# Mutations in a minibinder designed against a Calx-beta domain-containing protein

The target was a Calx-beta domain-containing protein from a Gemmatimonadaceae bacterium, possibly a single domain of it, with the sequence: MEISATQLAAGSQMYSVTYSVTATGEADVTSVEYTDASGDAISLSDVSLPWELTFIASGGATVALTAEGTVDGKLLIEYTASDSAGSNRSSNRSCTR

The starting design was an 85-residue helical minibinder with the sequence: SISVREFFRRAVRILRKLLRNGGISEDFRRDIRMLLKWAEFIVKHGQYRRSYPNVLLRFLRDAASDEERSIVEAYTRELAEEFNS

Backbone model:
Amino acid sequence: MEISATQLAAGSQMYSVTYSVTATGEADVTSVEYTDASGDAISLSDVSLPWELTFIASGGATVALTAEGTVDGKLLIEYTASDSAGSNRSSNRSCTR
Amino acid sequence: SISVREFFRRAVRILRKLLRNGGISEDFRRDIRMLLKWAEFIVKHGQYRRSYPNVLLRFLRDAASDEERSIVEAYTRELAEEFNS
């Protein structure tokens, strides 16, 4: 499952971006793919939960998060982005089995 | 050149010192605090990447006003040179 690629608001602002993958119940997350601070796609295998990554991105940057695997319960993926003035943006997706 | 780990250890200390400098604006302080939180996260979780030091230096420089850039350079020049040399 994935959060669609989203462009952070443009301008001179920087954002603190946090990706997270969590589960309620048993989950086997075989891959996590995300867009990093440089705009590069990064792929991780066999990710232990909870998983979290925080980085700084400029305004206009793209954020994207995908997780593949199975769950007996709920699997939640989420990003949050905050600028230094306290404005926030977030999105999440969940999958229940 | 110094490692990404050593860079971030020193960057945390440098950013904390910079926050105590009286010559920087409150807007810049907020940006420095956000960069400090990120650097502390990197150290705490060991999530070092080769590209991260120059990302930090770029964001710090770009967040500074023209007047504040000389202050930033004074605090960061040695660290930047040791990493990028």

The site lay mainly on the target's β-strands, where hydrophobic Met14 and Ile56 were surrounded by smaller polar residues such as Ser16, Thr54, Ser58 and Ser84. The starting binder met this surface with Asp31, Met34, Leu35, Trp38 and Phe41 of helix 2, Gln47 of the following loop and Phe59 of helix 3.

All structures and outcomes here came from computational prediction, not from an assay. Each design was made from the running best, initially the starting sequence, and compared with it.

## Design 1: R30H

Binder Arg30, in helix 2, only grazed target Ser84. Its replacement by histidine was disfavored by the calculation and was not kept. The variant could not be placed on the target with confidence. Arginine's reach or positive charge may have mattered here, although so faint a contact explained little.

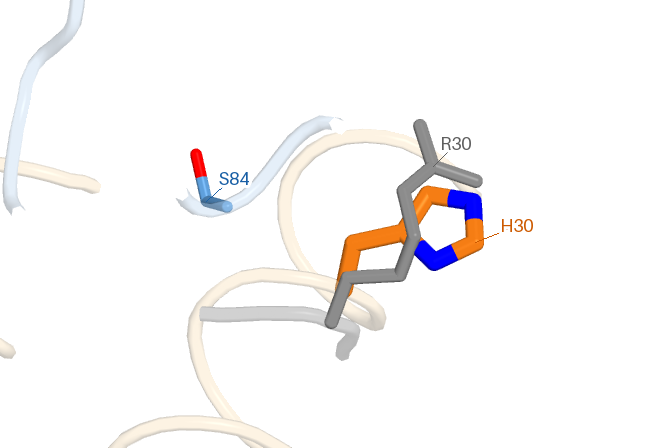
R30H beside target Ser84, with the old side chain in gray, the new one in orange and target residues in blue. Here and below, any dashes link polar atoms that lie close in one sampled model; some don't hold up in repeat predictions, and the text doesn't count them.

## Design 2: L35V

Leu35, in helix 2 of the binder, packed against target Met14 and Ile56. With valine in its place, the design scored about level with the running best, which stayed unchanged. Val35 reached the same two residues, suggesting that a shorter hydrophobic side chain could cover this patch adequately.

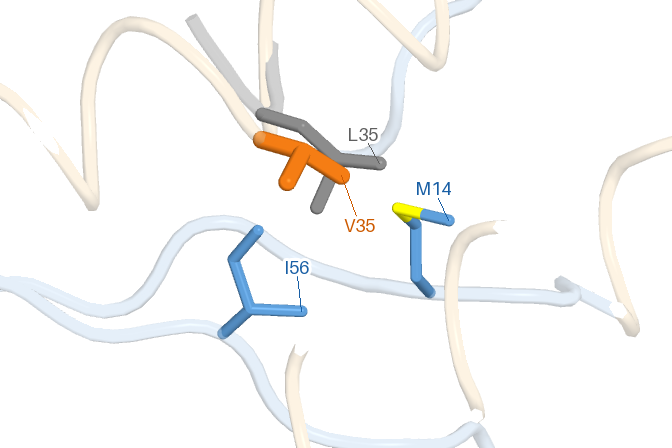
L35V with target Met14 and Ile56.

## Design 3: L35E

The same binder leucine, resting on target Met14 and Ile56, was next changed to glutamate. This design was predicted to bind worse and was set aside. No reliable binding arrangement emerged. Burying a carboxylate against nonpolar side chains costs it its surrounding water, which probably explained why valine was tolerated and glutamate was not.

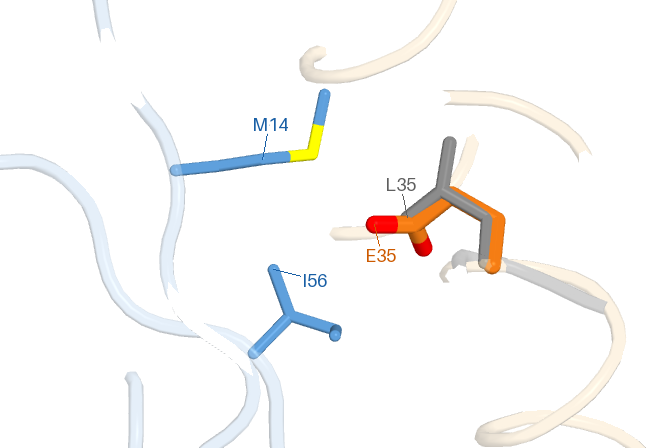
L35E laid onto the earlier design's pose, with target Met14 and Ile56.

## Design 4: I42L

Binder Ile42, in helix 2, made only marginal contact with target Thr54. The calculation showed no real preference between it and leucine, so isoleucine remained. Leu42 had no consistent contact with the target. The position appeared too peripheral for an exchange between similar hydrophobic residues to matter.

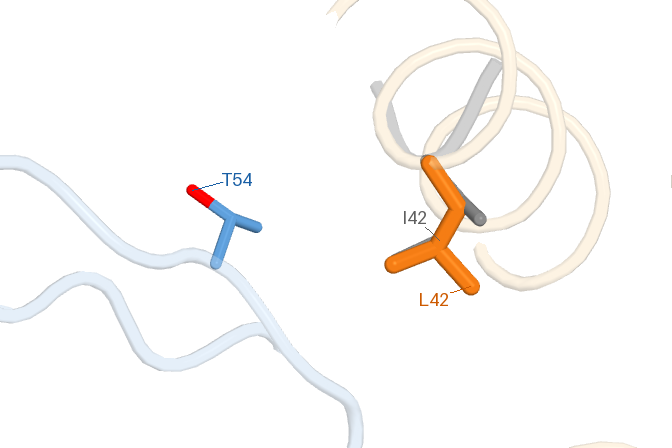
I42L near target Thr54.

## Design 5: F41D

Phe41, in binder helix 2, lay against target Glu52, Leu53 and Thr54. The aspartate variant scored above the starting design and became the running best.

Asp41 itself merely brushed Thr54, but contacts changed elsewhere. Binder Trp38 lost its hydrogen bond to the backbone of target Thr54 and gained packing against target Ala37, while binder Tyr52 began to pack against and hydrogen-bond with target Asp36. Removing the bulky ring may have let the binder settle toward that part of the target.

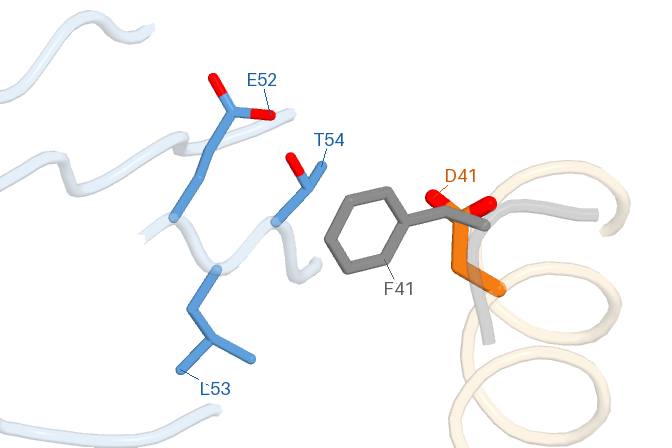
F41D with target Glu52, Leu53 and Thr54.

## Design 6: R49Y

In the running best, Arg49 of the binder loop between helices 2 and 3 packed against target Ile42. Tyrosine here was expected to hurt binding and was not adopted.

Tyr49 found no lasting partner on the target. The binder also lost the packing of Trp38 on target Ala37 and the hydrogen bonds from Ser51 to target Ser38 and from Tyr52 to target Asp36. Arginine's positive charge may have helped hold this region near the acidic target residues Asp36 and Asp40.

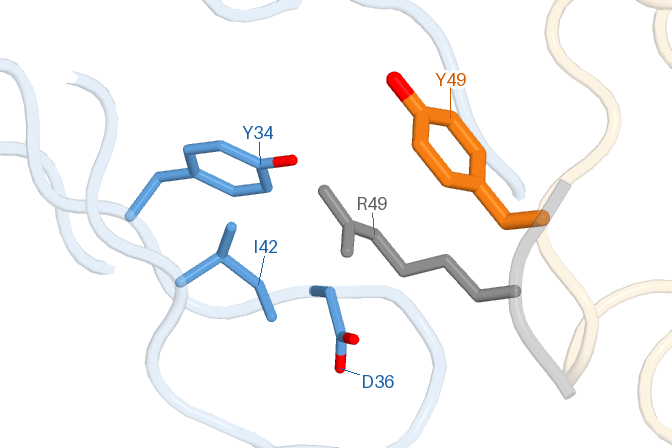
R49Y with target Tyr34, Asp36 and Ile42.

## Design 7: R49K

Binder Arg49, with its contact to target Ile42, was then exchanged for lysine. Predicted binding was essentially unchanged, and the running best kept arginine. Lys49 formed salt bridges with target Asp36 and Asp40. These brought no net gain, but they supported the idea that either long, positively charged side chain suited this acidic patch.

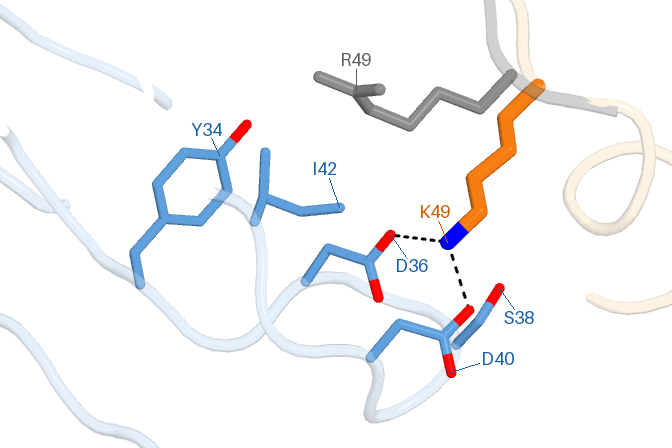
R49K with target Tyr34, Asp36, Ser38, Asp40 and Ile42.

## Design 8: W38N+R49F

Two binder residues were changed together. Trp38, in helix 2, had packed against target Ala37, Phe55 and Ile56, and Arg49 against target Ile42. The pair was strongly disfavored by the calculation and was discarded.

The model gave no dependable placement for this binder. Asparagine could hardly replace the broad nonpolar face of tryptophan, and phenylalanine removed the loop's charge at position 49. Either could have contributed, and neither mutation was tried alone.

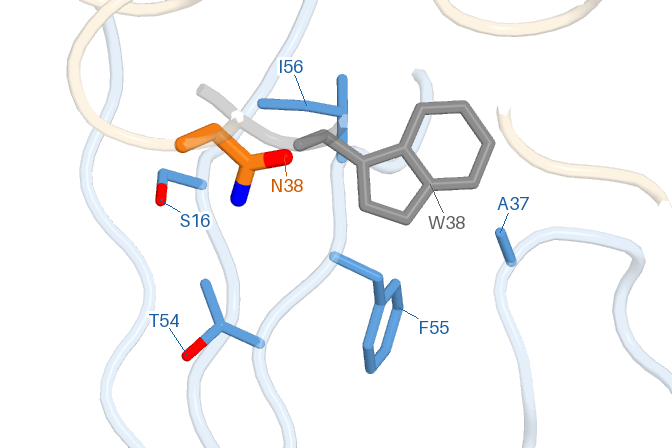
W38N with target Ser16, Ala37, Thr54, Phe55 and Ile56.

## Design 9: R49M

Methionine was substituted for binder Arg49, the loop residue lying on target Ile42. The design scored below the running best, so arginine stayed.

Met49 made only a glancing contact with target Tyr34. As with tyrosine, the binder's contacts from Trp38 to target Ala37, Ser51 to target Ser38 and Tyr52 to target Asp36 were disrupted. Because methionine is long and flexible but neutral, the single mutations at this position together pointed to charge as the useful property.

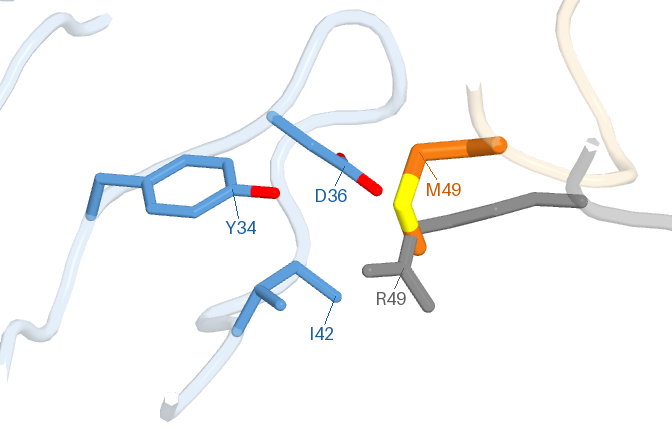
R49M with target Tyr34, Asp36 and Ile42.

## Design 10: M34Q

Binder Met34, in helix 2, nestled among target Met14, Tyr15, Ser16, Ile56, Asp83 and Ser84. Changing it to glutamine was predicted to weaken binding, and the mutation was dropped. The position of the binder on the target became uncertain. Glutamine is similar in length, so its polar amide was the likely problem in an enclosed spot bordered by Met14 and Ile56.

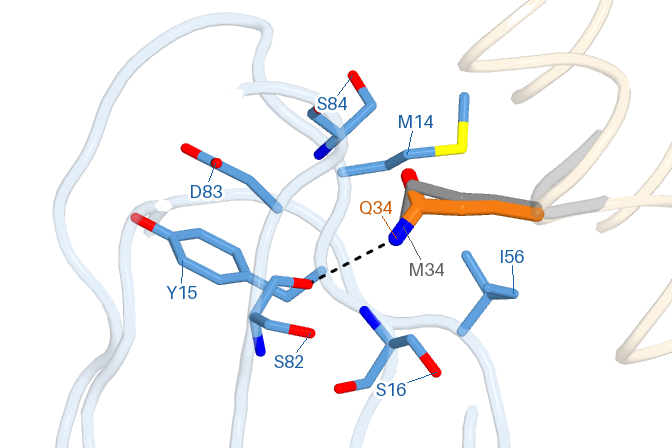
M34Q with target Met14, Tyr15, Ser16, Ile56, Ser82, Asp83 and Ser84.

## Design 11: Y52I

Tyr52, in binder helix 3, hydrogen-bonded to target Asp36 and packed against Asp36 and Ala37. The calculation disfavored isoleucine in its place, leaving the running best as it was. Ile52 only skimmed target Asp36, Ala37 and Ser38. Shorter and lacking a hydroxyl, it probably gave up both the ring's packing and the polar link to the carboxylate.

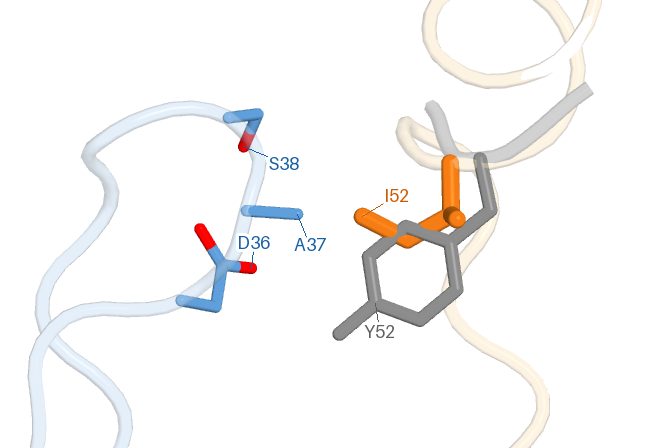
Y52I with target Asp36, Ala37 and Ser38.

## Design 12: F59W

Binder Phe59, in helix 3, covered target Met14, Ile56, Ala57 and Ser58. The tryptophan variant scored far below the running best and was not carried forward. No well-defined complex was predicted. The larger indole ring may have been too bulky to fit between the helix and the target's strands.

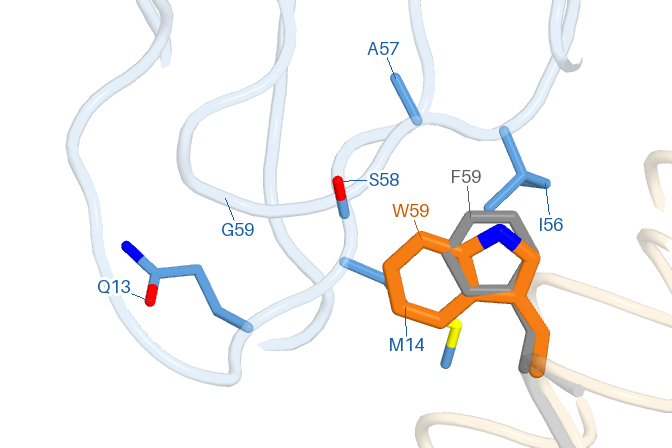
F59W with target Gln13, Met14, Ile56, Ala57, Ser58 and Gly59.

## Design 13: D41E

Binder Asp41, introduced in design 5, lay just within reach of target Thr54. Lengthening it to glutamate was expected to help, and this design became the running best. Glu41 touched Thr54 just as lightly, so the contacts did not explain the gain. Glutamate generally suits helices better than aspartate does and may have steadied helix 2 without restoring the bulk of phenylalanine.

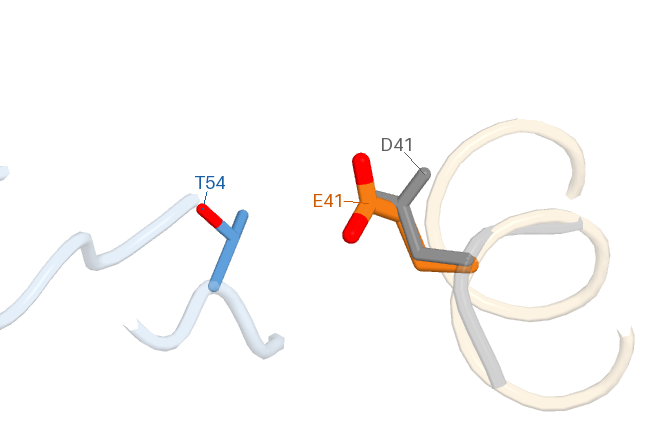
D41E near target Thr54.

## Design 14: D31K

Asp31, in binder helix 2, packed against target Met14 and hydrogen-bonded to target Ser84. Reversing its charge with lysine was favored by the calculation, and the mutation was carried forward along with Glu41.

Lys31 packed against both Met14 and Ser84 and formed a hydrogen bond with target Gln13. Its long aliphatic stem probably suited the methionine better than a short carboxylate had, while leaving the amine free to reach a polar partner.

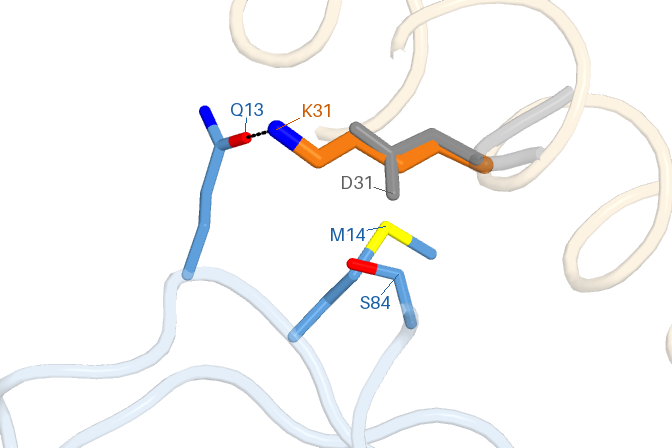
D31K with target Gln13, Met14 and Ser84.

## Design 15: F59L+D62E

Both mutations lay in binder helix 3. Phe59 had packed against target Met14, Ile56, Ala57 and Ser58, and Asp62 had made a backbone hydrogen bond with target Gln13. The double mutant was predicted to bind better and took over as the running best.

Leu59 kept the contacts with Met14, Ile56 and Ser58 but not Ala57, and Glu62 lightly touched Ser58. Elsewhere, binder Tyr52 gained packing on target Ala37, and binder Met34 lost contact with target Asp83. A smaller residue at 59 may have fitted more easily, consistent with the tryptophan result, or glutamate may have stabilized the helix. Their contributions could not be separated.

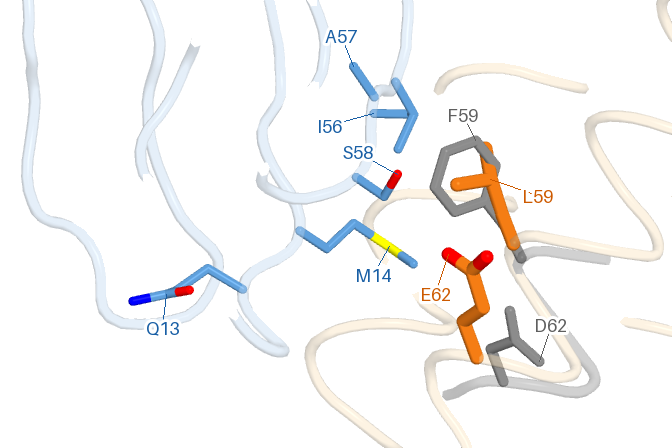
F59L+D62E with target Gln13, Met14, Ile56, Ala57 and Ser58.

## Design 16: R13P

Binder Arg13, in helix 1, had no persistent contact with the target. With proline there, the design scored below the running best and was not retained.

Pro13 likewise stayed clear of the target. Binder Arg49 gained a hydrogen bond to target Tyr34, but Ser51 lost its bond to target Ser38, and Tyr52 lost both its bond to and its packing on target Asp36. Proline lacks the amide hydrogen that a helix needs, so a distortion of helix 1 may have spread to the binding face.

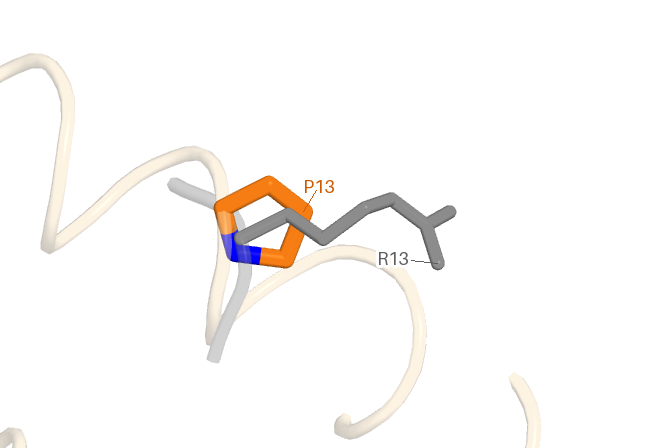
R13P, with no target residue close enough to be drawn.

## The final design and what the target favored

The best design overall was design 15, which carried D31K+F41E+F59L+D62E. It was predicted to bind far better than the starting design, with a confidently modelled interface. Its sequence was: SISVREFFRRAVRILRKLLRNGGISEDFRRKIRMLLKWAEEIVKHGQYRRSYPNVLLRLLREAASDEERSIVEAYTRELAEEFNS

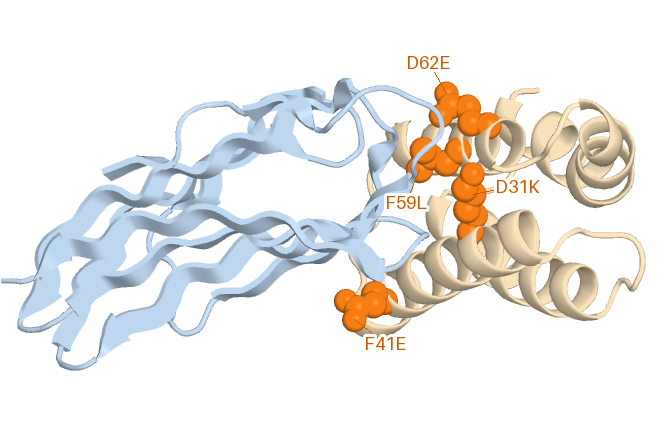
The whole final complex, with the target in pale blue, the binder in pale orange and side chains that differ from the start as orange spheres.

The predictions favored a nonpolar core over target Met14 and Ile56, formed by binder Met34, Leu35, Trp38 and Leu59. Position 35 accepted leucine or valine, and position 59 accommodated phenylalanine or leucine, the latter tried only alongside D62E. Tryptophan at 38 bridged to target Ala37, although its importance was never isolated. Beside this core, the calculation preferred lysine to aspartate at 31 and arginine to histidine at 30, where Arg30 hydrogen-bonded to the backbone of target Ser84 in the final model.

Around target Asp36 to Asp40, the predictions favored arginine or lysine at binder position 49 and a hydrogen-bonding tyrosine at 52, supported by binder Ser51 and Val55. At 41, glutamate was preferred to aspartate, and aspartate to phenylalanine, despite the contacts given up. The changes to avoid, by these calculations, were glutamine at 34 or glutamate at 35 in the core, an oversized ring at 59, a neutral residue at 49, and a helix-breaking proline even away from the interface.